User: What chemical problem does a binder face on riboflavin synthase from Methanothermobacter thermautotrophicus?

Target sequence: MIKVGICDTTFARYDMGGAAIDELKKHTAGIKIIRRTVPGIKDLPVACKKLIEEEGCEMVMALGMPGPEEKDKVCAHEASTGLIQAQLMTNTHILEVFVHEDEEDDPEELKVLADNRAREHAQNLIMMLFKPDRLTREAGMGLREGKPDAGPL

Starting minibinder, 65 residues: QNYASDEESEEIILAYFDVLLELRSVKREEQRAKRSGKYTKKAKYAFKKEIRRLERKLKKLRKKQ

The predicted pose of the binder on its target:
Amino acid sequence: MIKVGICDTTFARYDMGGAAIDELKKHTAGIKIIRRTVPGIKDLPVACKKLIEEEGCEMVMALGMPGPEEKDKVCAHEASTGLIQAQLMTNTHILEVFVHEDEEDDPEELKVLADNRAREHAQNLIMMLFKPDRLTREAGMGLREGKPDAGPL
Amino acid sequence: QNYASDEESEEIILAYFDVLLELRSVKREEQRAKRSGKYTKKAKYAFKKEIRRLERKLKKLRKKQ
């Protein structure tokens, strides 16, 4: 049984981890989900590394909702850098799913965006695990998660 | 040995994901039609019919897992 890690934060204002888990379970019973929740996005790299190394997760989703201020965007960049390092150290994909609080002004639209992005990245995880050759067929199509595709040039 | 059972289970899982990819493609095409102003009543009916068909296939394949 393939182990998948889900790592999210209490700082996030939407249950993106729950949305991702619901989406994964909708499509397969063939994975074991191991969830871990940390206070903030800078805590995600170590938690994801532990899910890979200590729990044997073959892939991990790291989900967060950084704040809207400049210092929050700097914090998000630091967290993203740490997640890239954790991937290289473990030779394992960690799918970063960040929704910044200022991506939508309307709170209800922000909630819809966060839910959609989490679920579409959960589908990307499934494709990376089970149908990686099918992703090549979509190369250059300008696919987006949580918002409309940009389309090919 | 249970190789046939493992292979049959893998085939069902892979078939499920092939249908899921089809469904994602159809939904993306529907979204493009809406954005381009080509979402006629006829197009809407055709998209809904195809999405329902694919969703039923997914349900059937999911139950086999």

Reply: The site spans helices and loops where hydrophobic side chains lie among acidic and basic ones. A binder has to cover nonpolar surface without stranding charged groups away from water or a partner. All structures and binding outcomes here are computed estimates, and none has been measured. Each variant is compared with the reference, the best design so far, beginning with the starting sequence.

User: What do Phe17Trp and Asp18Tyr do in the binder's first helix?

Reply: The predicted effect is negative. Neither the start nor this variant has a reliably modelled position on the target, so no contact explains why the added aromatic bulk fares worse.

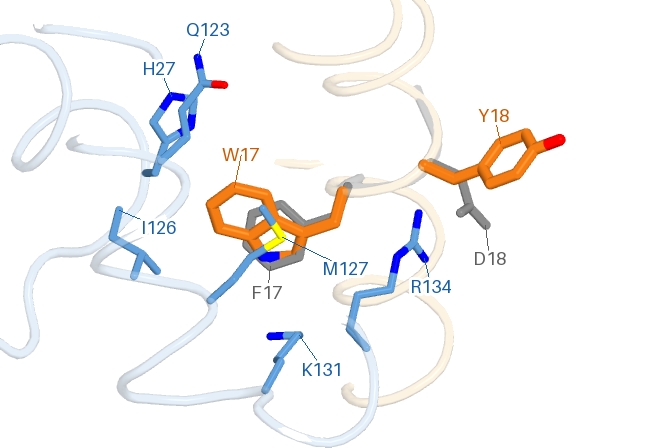
Phe17Trp and Asp18Tyr near target His27, Met127 and Arg134, with old side chains in gray, new ones in orange and target residues in blue. The close-ups each come from a single predicted structure, whose polar contacts are dashed; some don't hold up in repeat predictions, and the text doesn't count them.

User: How about Leu14Tyr with Phe17Glu?

Reply: Their predicted effect is negative. Two hydrophobic side chains on the first helix become more polar, and the binder's placement remains uncertain.

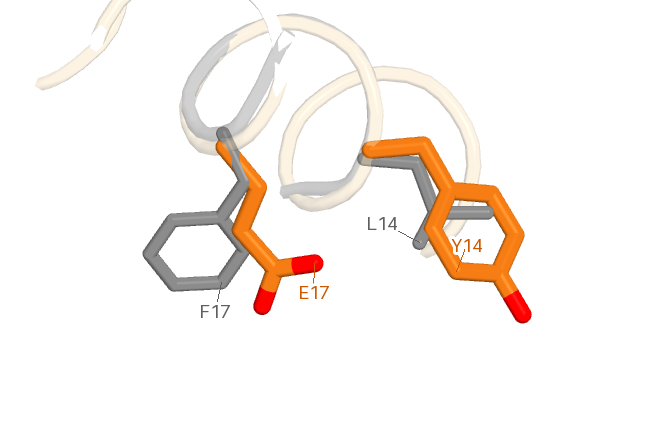
Leu14Tyr and Phe17Glu, with no target residue close enough to draw.

User: And Leu14Trp with Arg35Ile?

Reply: This pair also has a negative predicted effect. It adds a large ring and removes a charge along the same helix, without yielding a dependable complex to interpret.

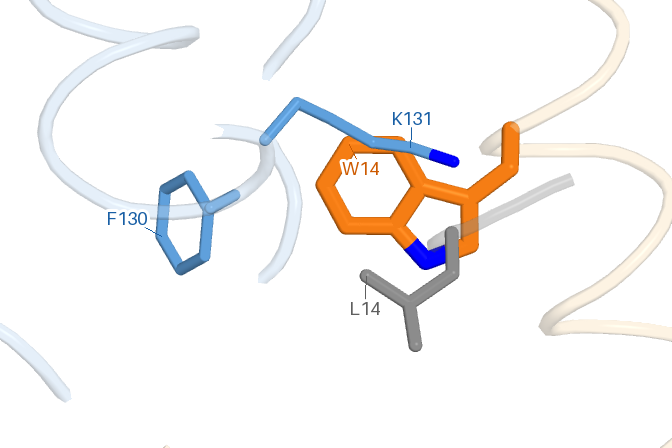
Leu14Trp beside target Phe130 and Lys131.

User: What follows from Tyr16Phe and Asp18Ala?

Reply: The prediction is negative. The binder gives up a hydroxyl and a carboxylate, but with its position unresolved, I cannot tie either loss to a partner.

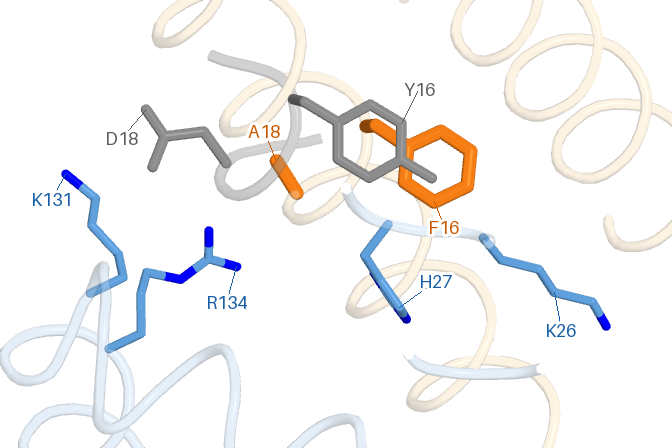
Tyr16Phe and Asp18Ala with target Lys26, His27, Lys131 and Arg134.

User: What about Ile13Leu, Leu14His and Leu21Gln?

Reply: Together they have a negative predicted effect. The first helix becomes more polar and still finds no convincing fit, leaving the cause open. The start remains the reference.

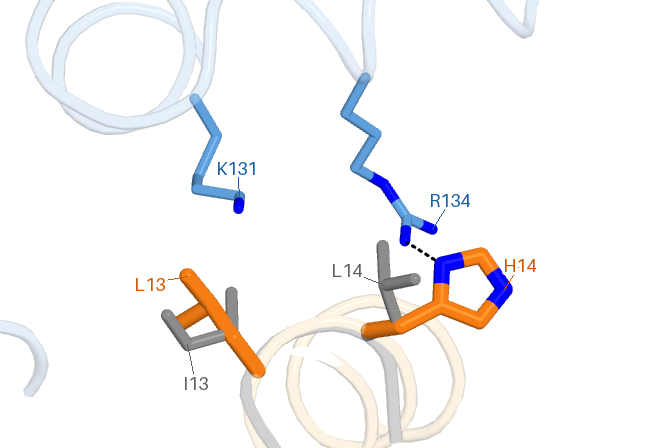
Ile13Leu and Leu14His with target Lys131 and Arg134.

User: What happens with Ile13Gln and Glu29Leu?

Reply: The predicted effect is positive, and a defined complex emerges. Binder Gln13 hydrogen-bonds to target Thr28 and the backbone of target His27, where a helix gives way to a loop. Isoleucine's side chain cannot make such bonds, so the amide plausibly helps locate the binder. Leu29, farther along the first helix, has no stable contact, though an indirect contribution is possible. Both substitutions enter the reference.

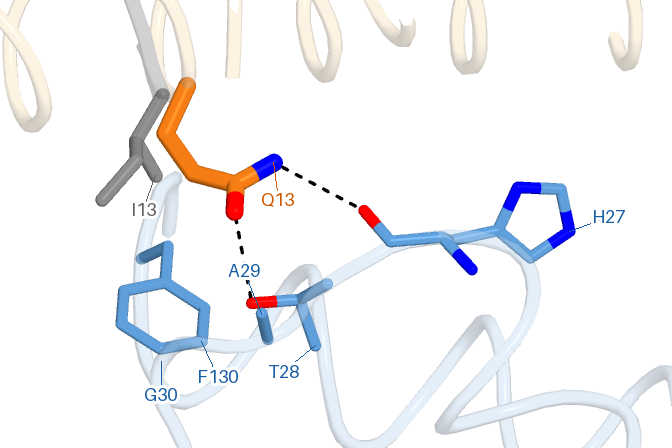
Ile13Gln beside target His27, Thr28 and Ala29.

User: How does Phe17His fare with Gln65Glu at the binder's tail?

Reply: The predicted effect is strongly negative. In the reference, binder Phe17 rests against target Thr28, Ile126, Phe130 and Lys131, while Gln65 only grazes His27 and Thr28. The variant loses its defined placement. A smaller, polar ring probably suits that largely nonpolar patch poorly, although the new charge on the tail may also matter.

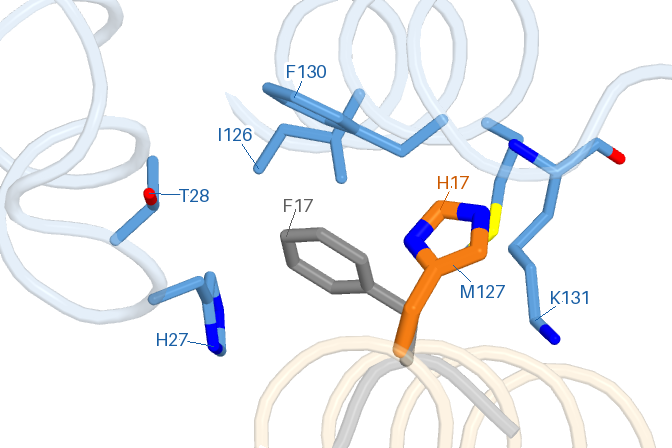
Phe17His among target Thr28, Ile126, Phe130 and Lys131.

User: What about Leu20Phe and Leu21Phe, midway along the first helix?

Reply: Here the predicted effect is strongly positive. Binder Leu20 lies against target His27 and Met127, whereas Phe20 meets His27 and Gln123. Binder Leu21 touches Met127 and Arg134; Phe21 keeps these, extends to Gln123, Ile126 and Lys131, and adds a backbone hydrogen bond with Arg134. The broader rings seem to cover this helical surface more fully, though their shares cannot be separated.

Elsewhere, binder Phe17 reaches target His27, and salt bridges form from binder Glu22 to target Arg134 and binder Arg28 to target Glu120. Lost are binder Asp18's bridge to Arg134, Arg28's packing against Leu143 and Arg62's bond to the backbone of target Lys25. This variant becomes the reference.

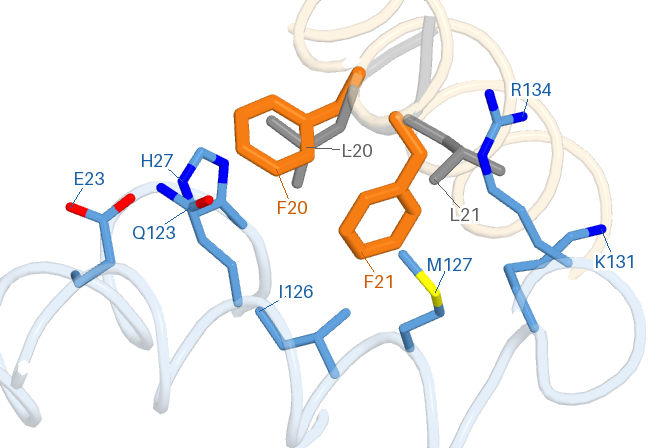
Leu20Phe and Leu21Phe with target His27, Gln123, Ile126, Met127 and Arg134.

User: What comes of Leu14Ile, Phe17Val and Phe21Asn?

Reply: A large negative effect is predicted, and the complex is no longer well defined. Binder Leu14 only brushes the target, but Phe17 and Phe21 together cover a stretch including target Ile126, Met127 and Phe130. A short valine and a polar asparagine likely leave much of it uncovered.

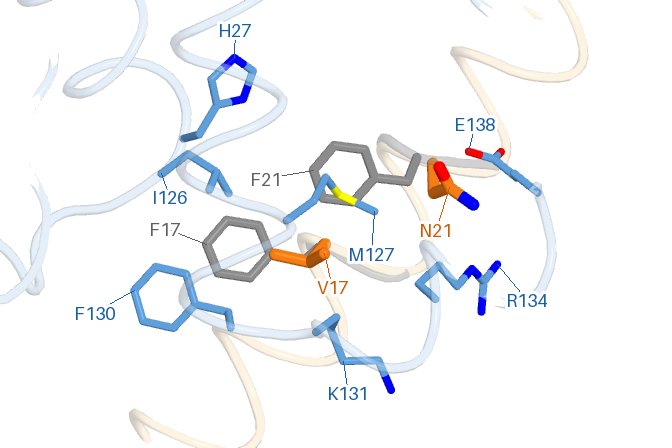
Phe17Val and Phe21Asn with target Ile126, Met127, Phe130 and Arg134.

User: And Leu14Ser, Glu22Asp and Gln65Met?

Reply: The predicted effect is positive. Where binder Leu14 skims target Phe130 and Lys131, Ser14 hydrogen-bonds to Lys131. The shorter Asp22 preserves the salt bridge to target Arg134, and binder Asp18 regains its own, while Phe21's backbone bond there disappears. Met65, like the glutamine, hardly touches target His27. Better polar pairing with these basic residues may explain the gain, but no substitution is isolated. All three are carried forward.

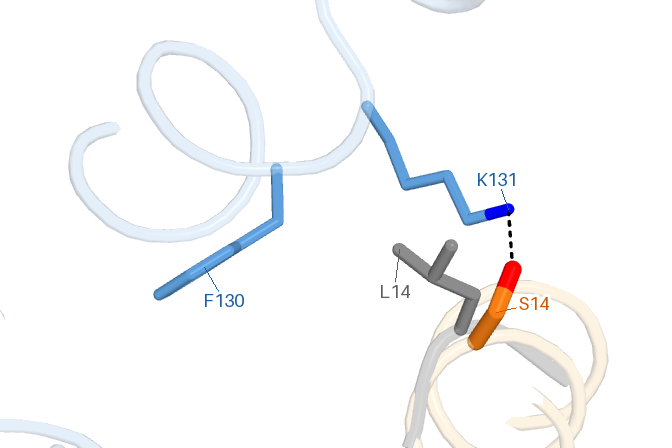
Leu14Ser beside target Phe130 and Lys131.

User: What do Ser9Lys and Ser25Leu do on the first helix?

Reply: Their predicted effect is neutral. Binder position 9 stays clear of the target. Ser25 lightly touches target Glu138, whereas Leu25 nestles against Met141, and binder Arg28 gains a salt bridge to target Glu145. These additions look chemically sensible, yet the reference stands.

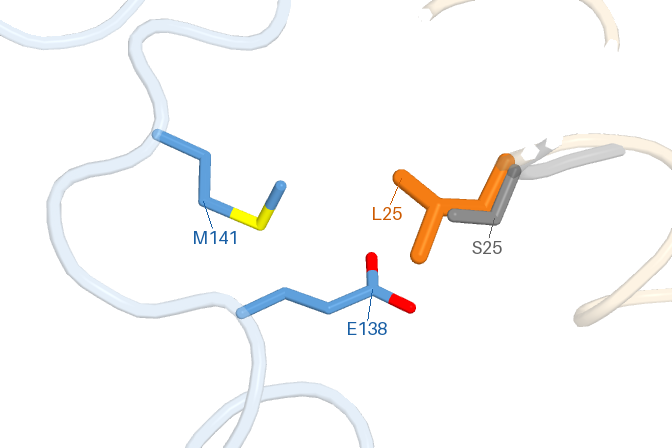
Ser25Leu with target Glu138 and Met141.

User: Suppose Ser25Leu comes with Val19Ala and Gln31Ala?

Reply: The prediction is essentially unchanged. The contacts with target Met141 and Glu145 recur, and binder positions 19 and 31 engage nothing steadily before or after, which may be why alanine is tolerated.

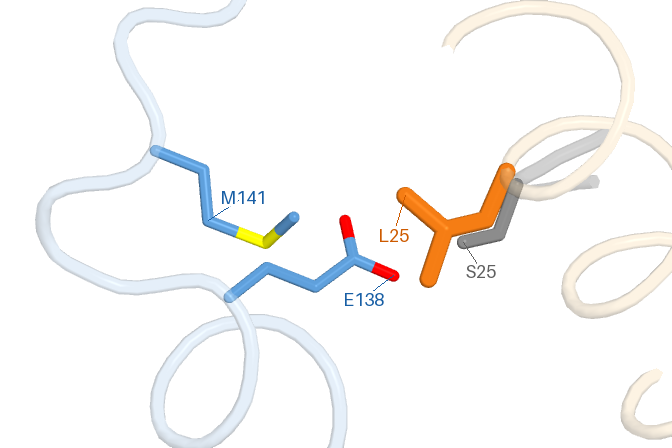
Ser25Leu near target Glu138 and Met141.

User: And Ser25Leu with Gln31Ala and, on the second helix, Lys57Arg?

Reply: Again the predicted effect is neutral. Binder Leu25 meets target Met141, while positions 31 and 57 stay out of the interface. At target Arg134, binder Phe21's backbone bond returns and Asp18's salt bridge goes. Across these backgrounds, reaching Met141 brings no evident benefit, so Ser25 stays.

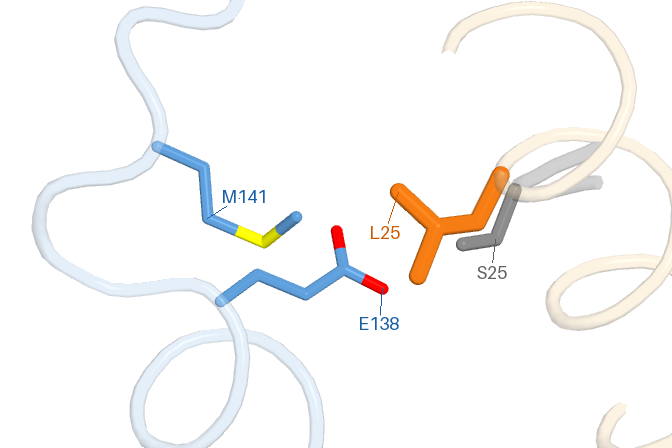
Ser25Leu alongside target Glu138 and Met141.

User: What about Val19Ala, Ala46Lys and Lys63Ala?

Reply: No appreciable effect is predicted. These binder positions, 19 on the first helix and the others on the second, have no lasting target contact in either form. None of the substitutions is kept.

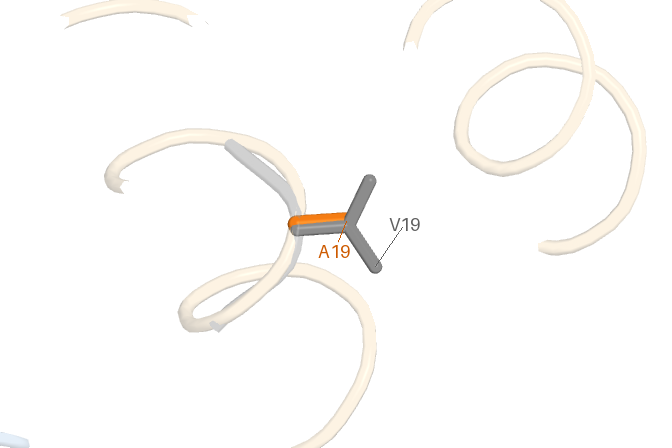
Val19Ala, with no target residue within drawing range.

User: How do Ala4Phe, Phe17Leu and Tyr45Arg compare?

Reply: They come out about level in the predictions. Binder Leu17 lets go of target His27 and Thr28 but still lies against Ile126, Phe130 and Lys131, and binder Ser14 adds a backbone hydrogen bond with Lys131. Position 4, in a loop, and position 45, on the second helix, remain uninvolved. Position 17 thus appears to need nonpolar bulk more than aromaticity. The reference keeps Phe17.

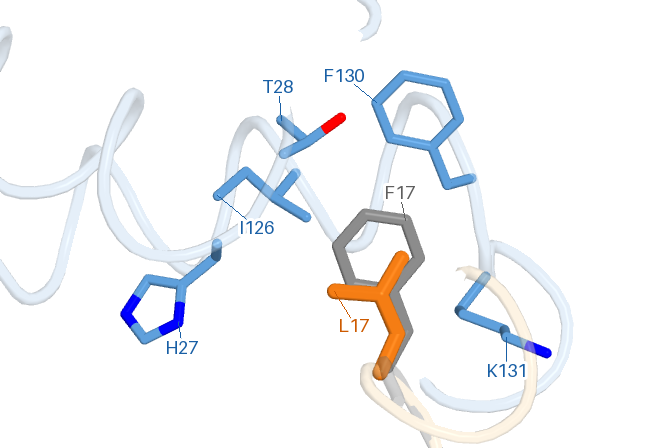
Phe17Leu among target His27, Thr28, Ile126, Phe130 and Lys131.

User: What happens with Phe17Tyr and Phe21Arg?

Reply: The predicted effect is sharply negative, with no reliable placement left. Both binder phenylalanines pack against target Ile126 and its neighbours. Tyrosine could push a hydroxyl into that patch, while arginine brings positive charge near target Met127 and Arg134. Either could be responsible.

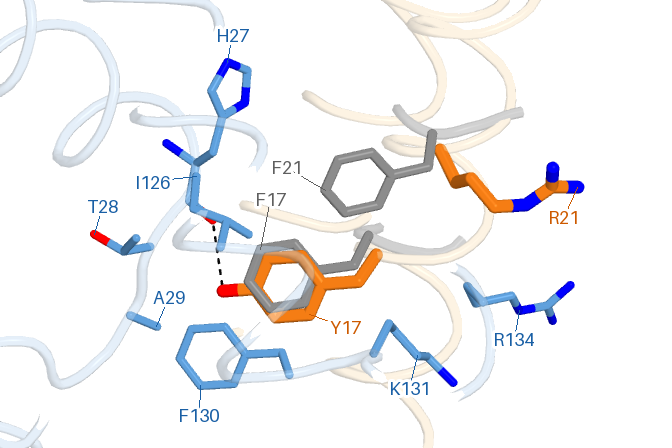
Phe17Tyr and Phe21Arg with target Ile126, Phe130, Lys131 and Arg134.

User: And Phe21Val with Met65Thr?

Reply: This pair has a large negative predicted effect. Binder Val21 retains target Met127 and Arg134 but no longer reaches Gln123 or Ile126. Binder Arg24 loses its hydrogen bond to Gln123, and binder Arg28 gives up its bridge to target Glu120 while gaining contact with Leu143. Thr65 drops only a glancing touch on target His27, so position 21 is the likelier cause. Hydrophobicity without sufficient reach seems inadequate there, consistent with the earlier leucine.

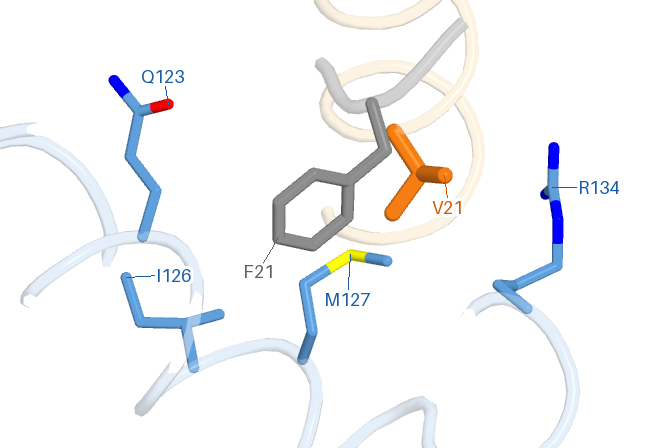
Phe21Val with target Gln123, Ile126, Met127 and Arg134.

User: What do Tyr16Ser, Asp22Thr and Arg62Lys do?

Reply: Their predicted effect is negative. Binder Tyr16 both stacks up against target His27 and hydrogen-bonds to it, whereas the small Ser16 does neither. Thr22 reduces the salt bridge with target Arg134 to a hydrogen bond. On the second helix, Lys62 preserves arginine's bond to the backbone of target Lys26, which suggests the cost lies at position 16, position 22 or both.

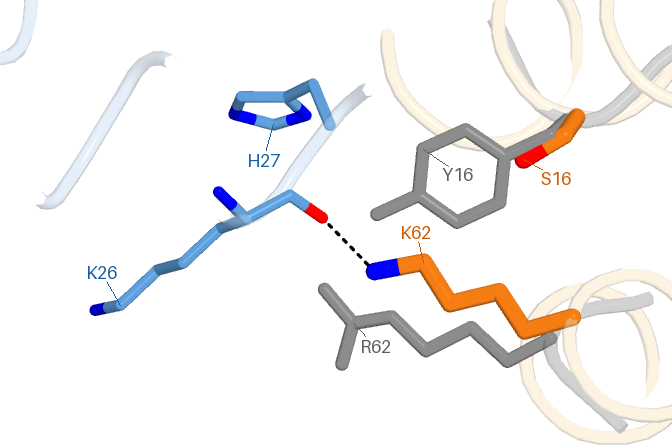
Tyr16Ser and Arg62Lys with target Lys26 and His27.

User: How about Asp18Tyr, Arg28Met and Arg35Asn?

Reply: The prediction is strongly negative, and the binder's position becomes uncertain. In the reference, binder Asp18 forms salt bridges with target Lys131 and Arg134. Binder Arg28 pairs with target Glu120 and Asp149 and hydrogen-bonds to the backbone of Arg144. Binder Arg35 leans on target Pro148 and bonds to the backbone of Asp149. Neutral replacements cannot form the salt bridges, a plausible cause, though the individual costs are unknown.

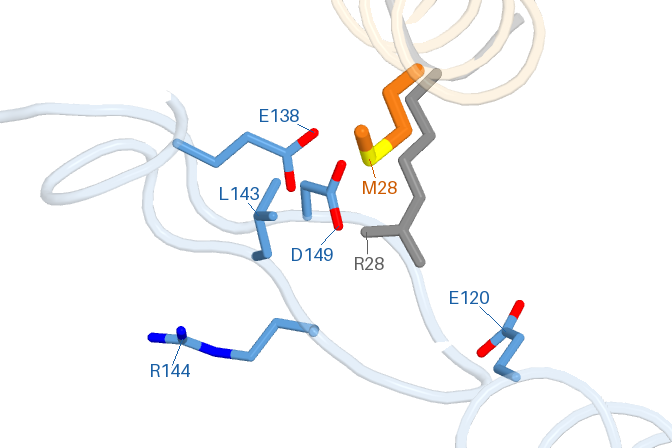
Arg28Met with target Glu120, Arg144 and Asp149.

User: Which design is best overall?

Reply: It is the reference carrying Ile13Gln, Leu14Ser, Leu20Phe, Leu21Phe, Glu22Asp, Glu29Leu and Gln65Met. Its interface is modelled with confidence, and its predicted binding is far better than the start's.

Final sequence: QNYASDEESEEIQSAYFDVFFDLRSVKRLEQRAKRSGKYTKKAKYAFKKEIRRLERKLKKLRKKM

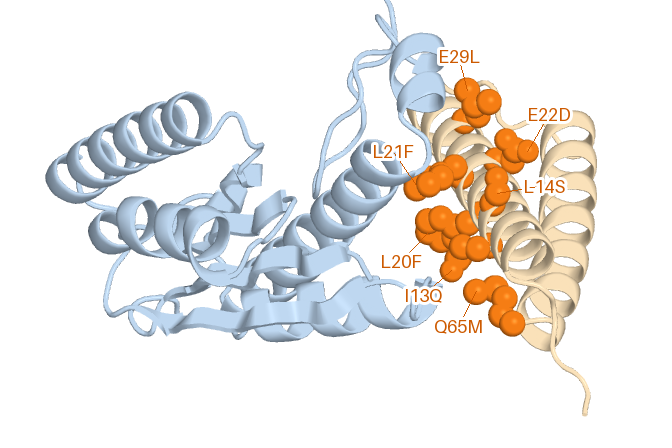
The final complex, with the target pale blue, the binder pale orange and side chains that differ from the start as orange spheres.

User: What does this target want from a binder?

Reply: The predictions favor a helix with a hydrophobic centre and matched polar edges. Binder position 17 suits phenylalanine or leucine against target Ile126 and Phe130. Phenylalanines at 20 and 21 span target His27, Gln123, Ile126 and Met127, with Tyr16 and Gln13 supplying hydrogen bonds around target His27 and Thr28.

Target Lys131 and Arg134 are best met by a small hydroxyl at binder position 14 and acids at 18 and 22. Binder arginines complete the interface: Arg24 at target Gln123 and Asn124, Arg28 at Glu120 and Asp149, and Arg32 and Arg35 along the loop from Pro148 to Pro152. Arginine or lysine at binder position 62 can reach the backbone of target Lys26.

Since the substitutions come in groups, these preferences are inferences. The predictions argue against small or polar side chains at binder positions 17 and 21, shrinking Tyr16, and neutralizing the paired charges, while changes away from the interface or extra packing on target Met141 offer little expected gain.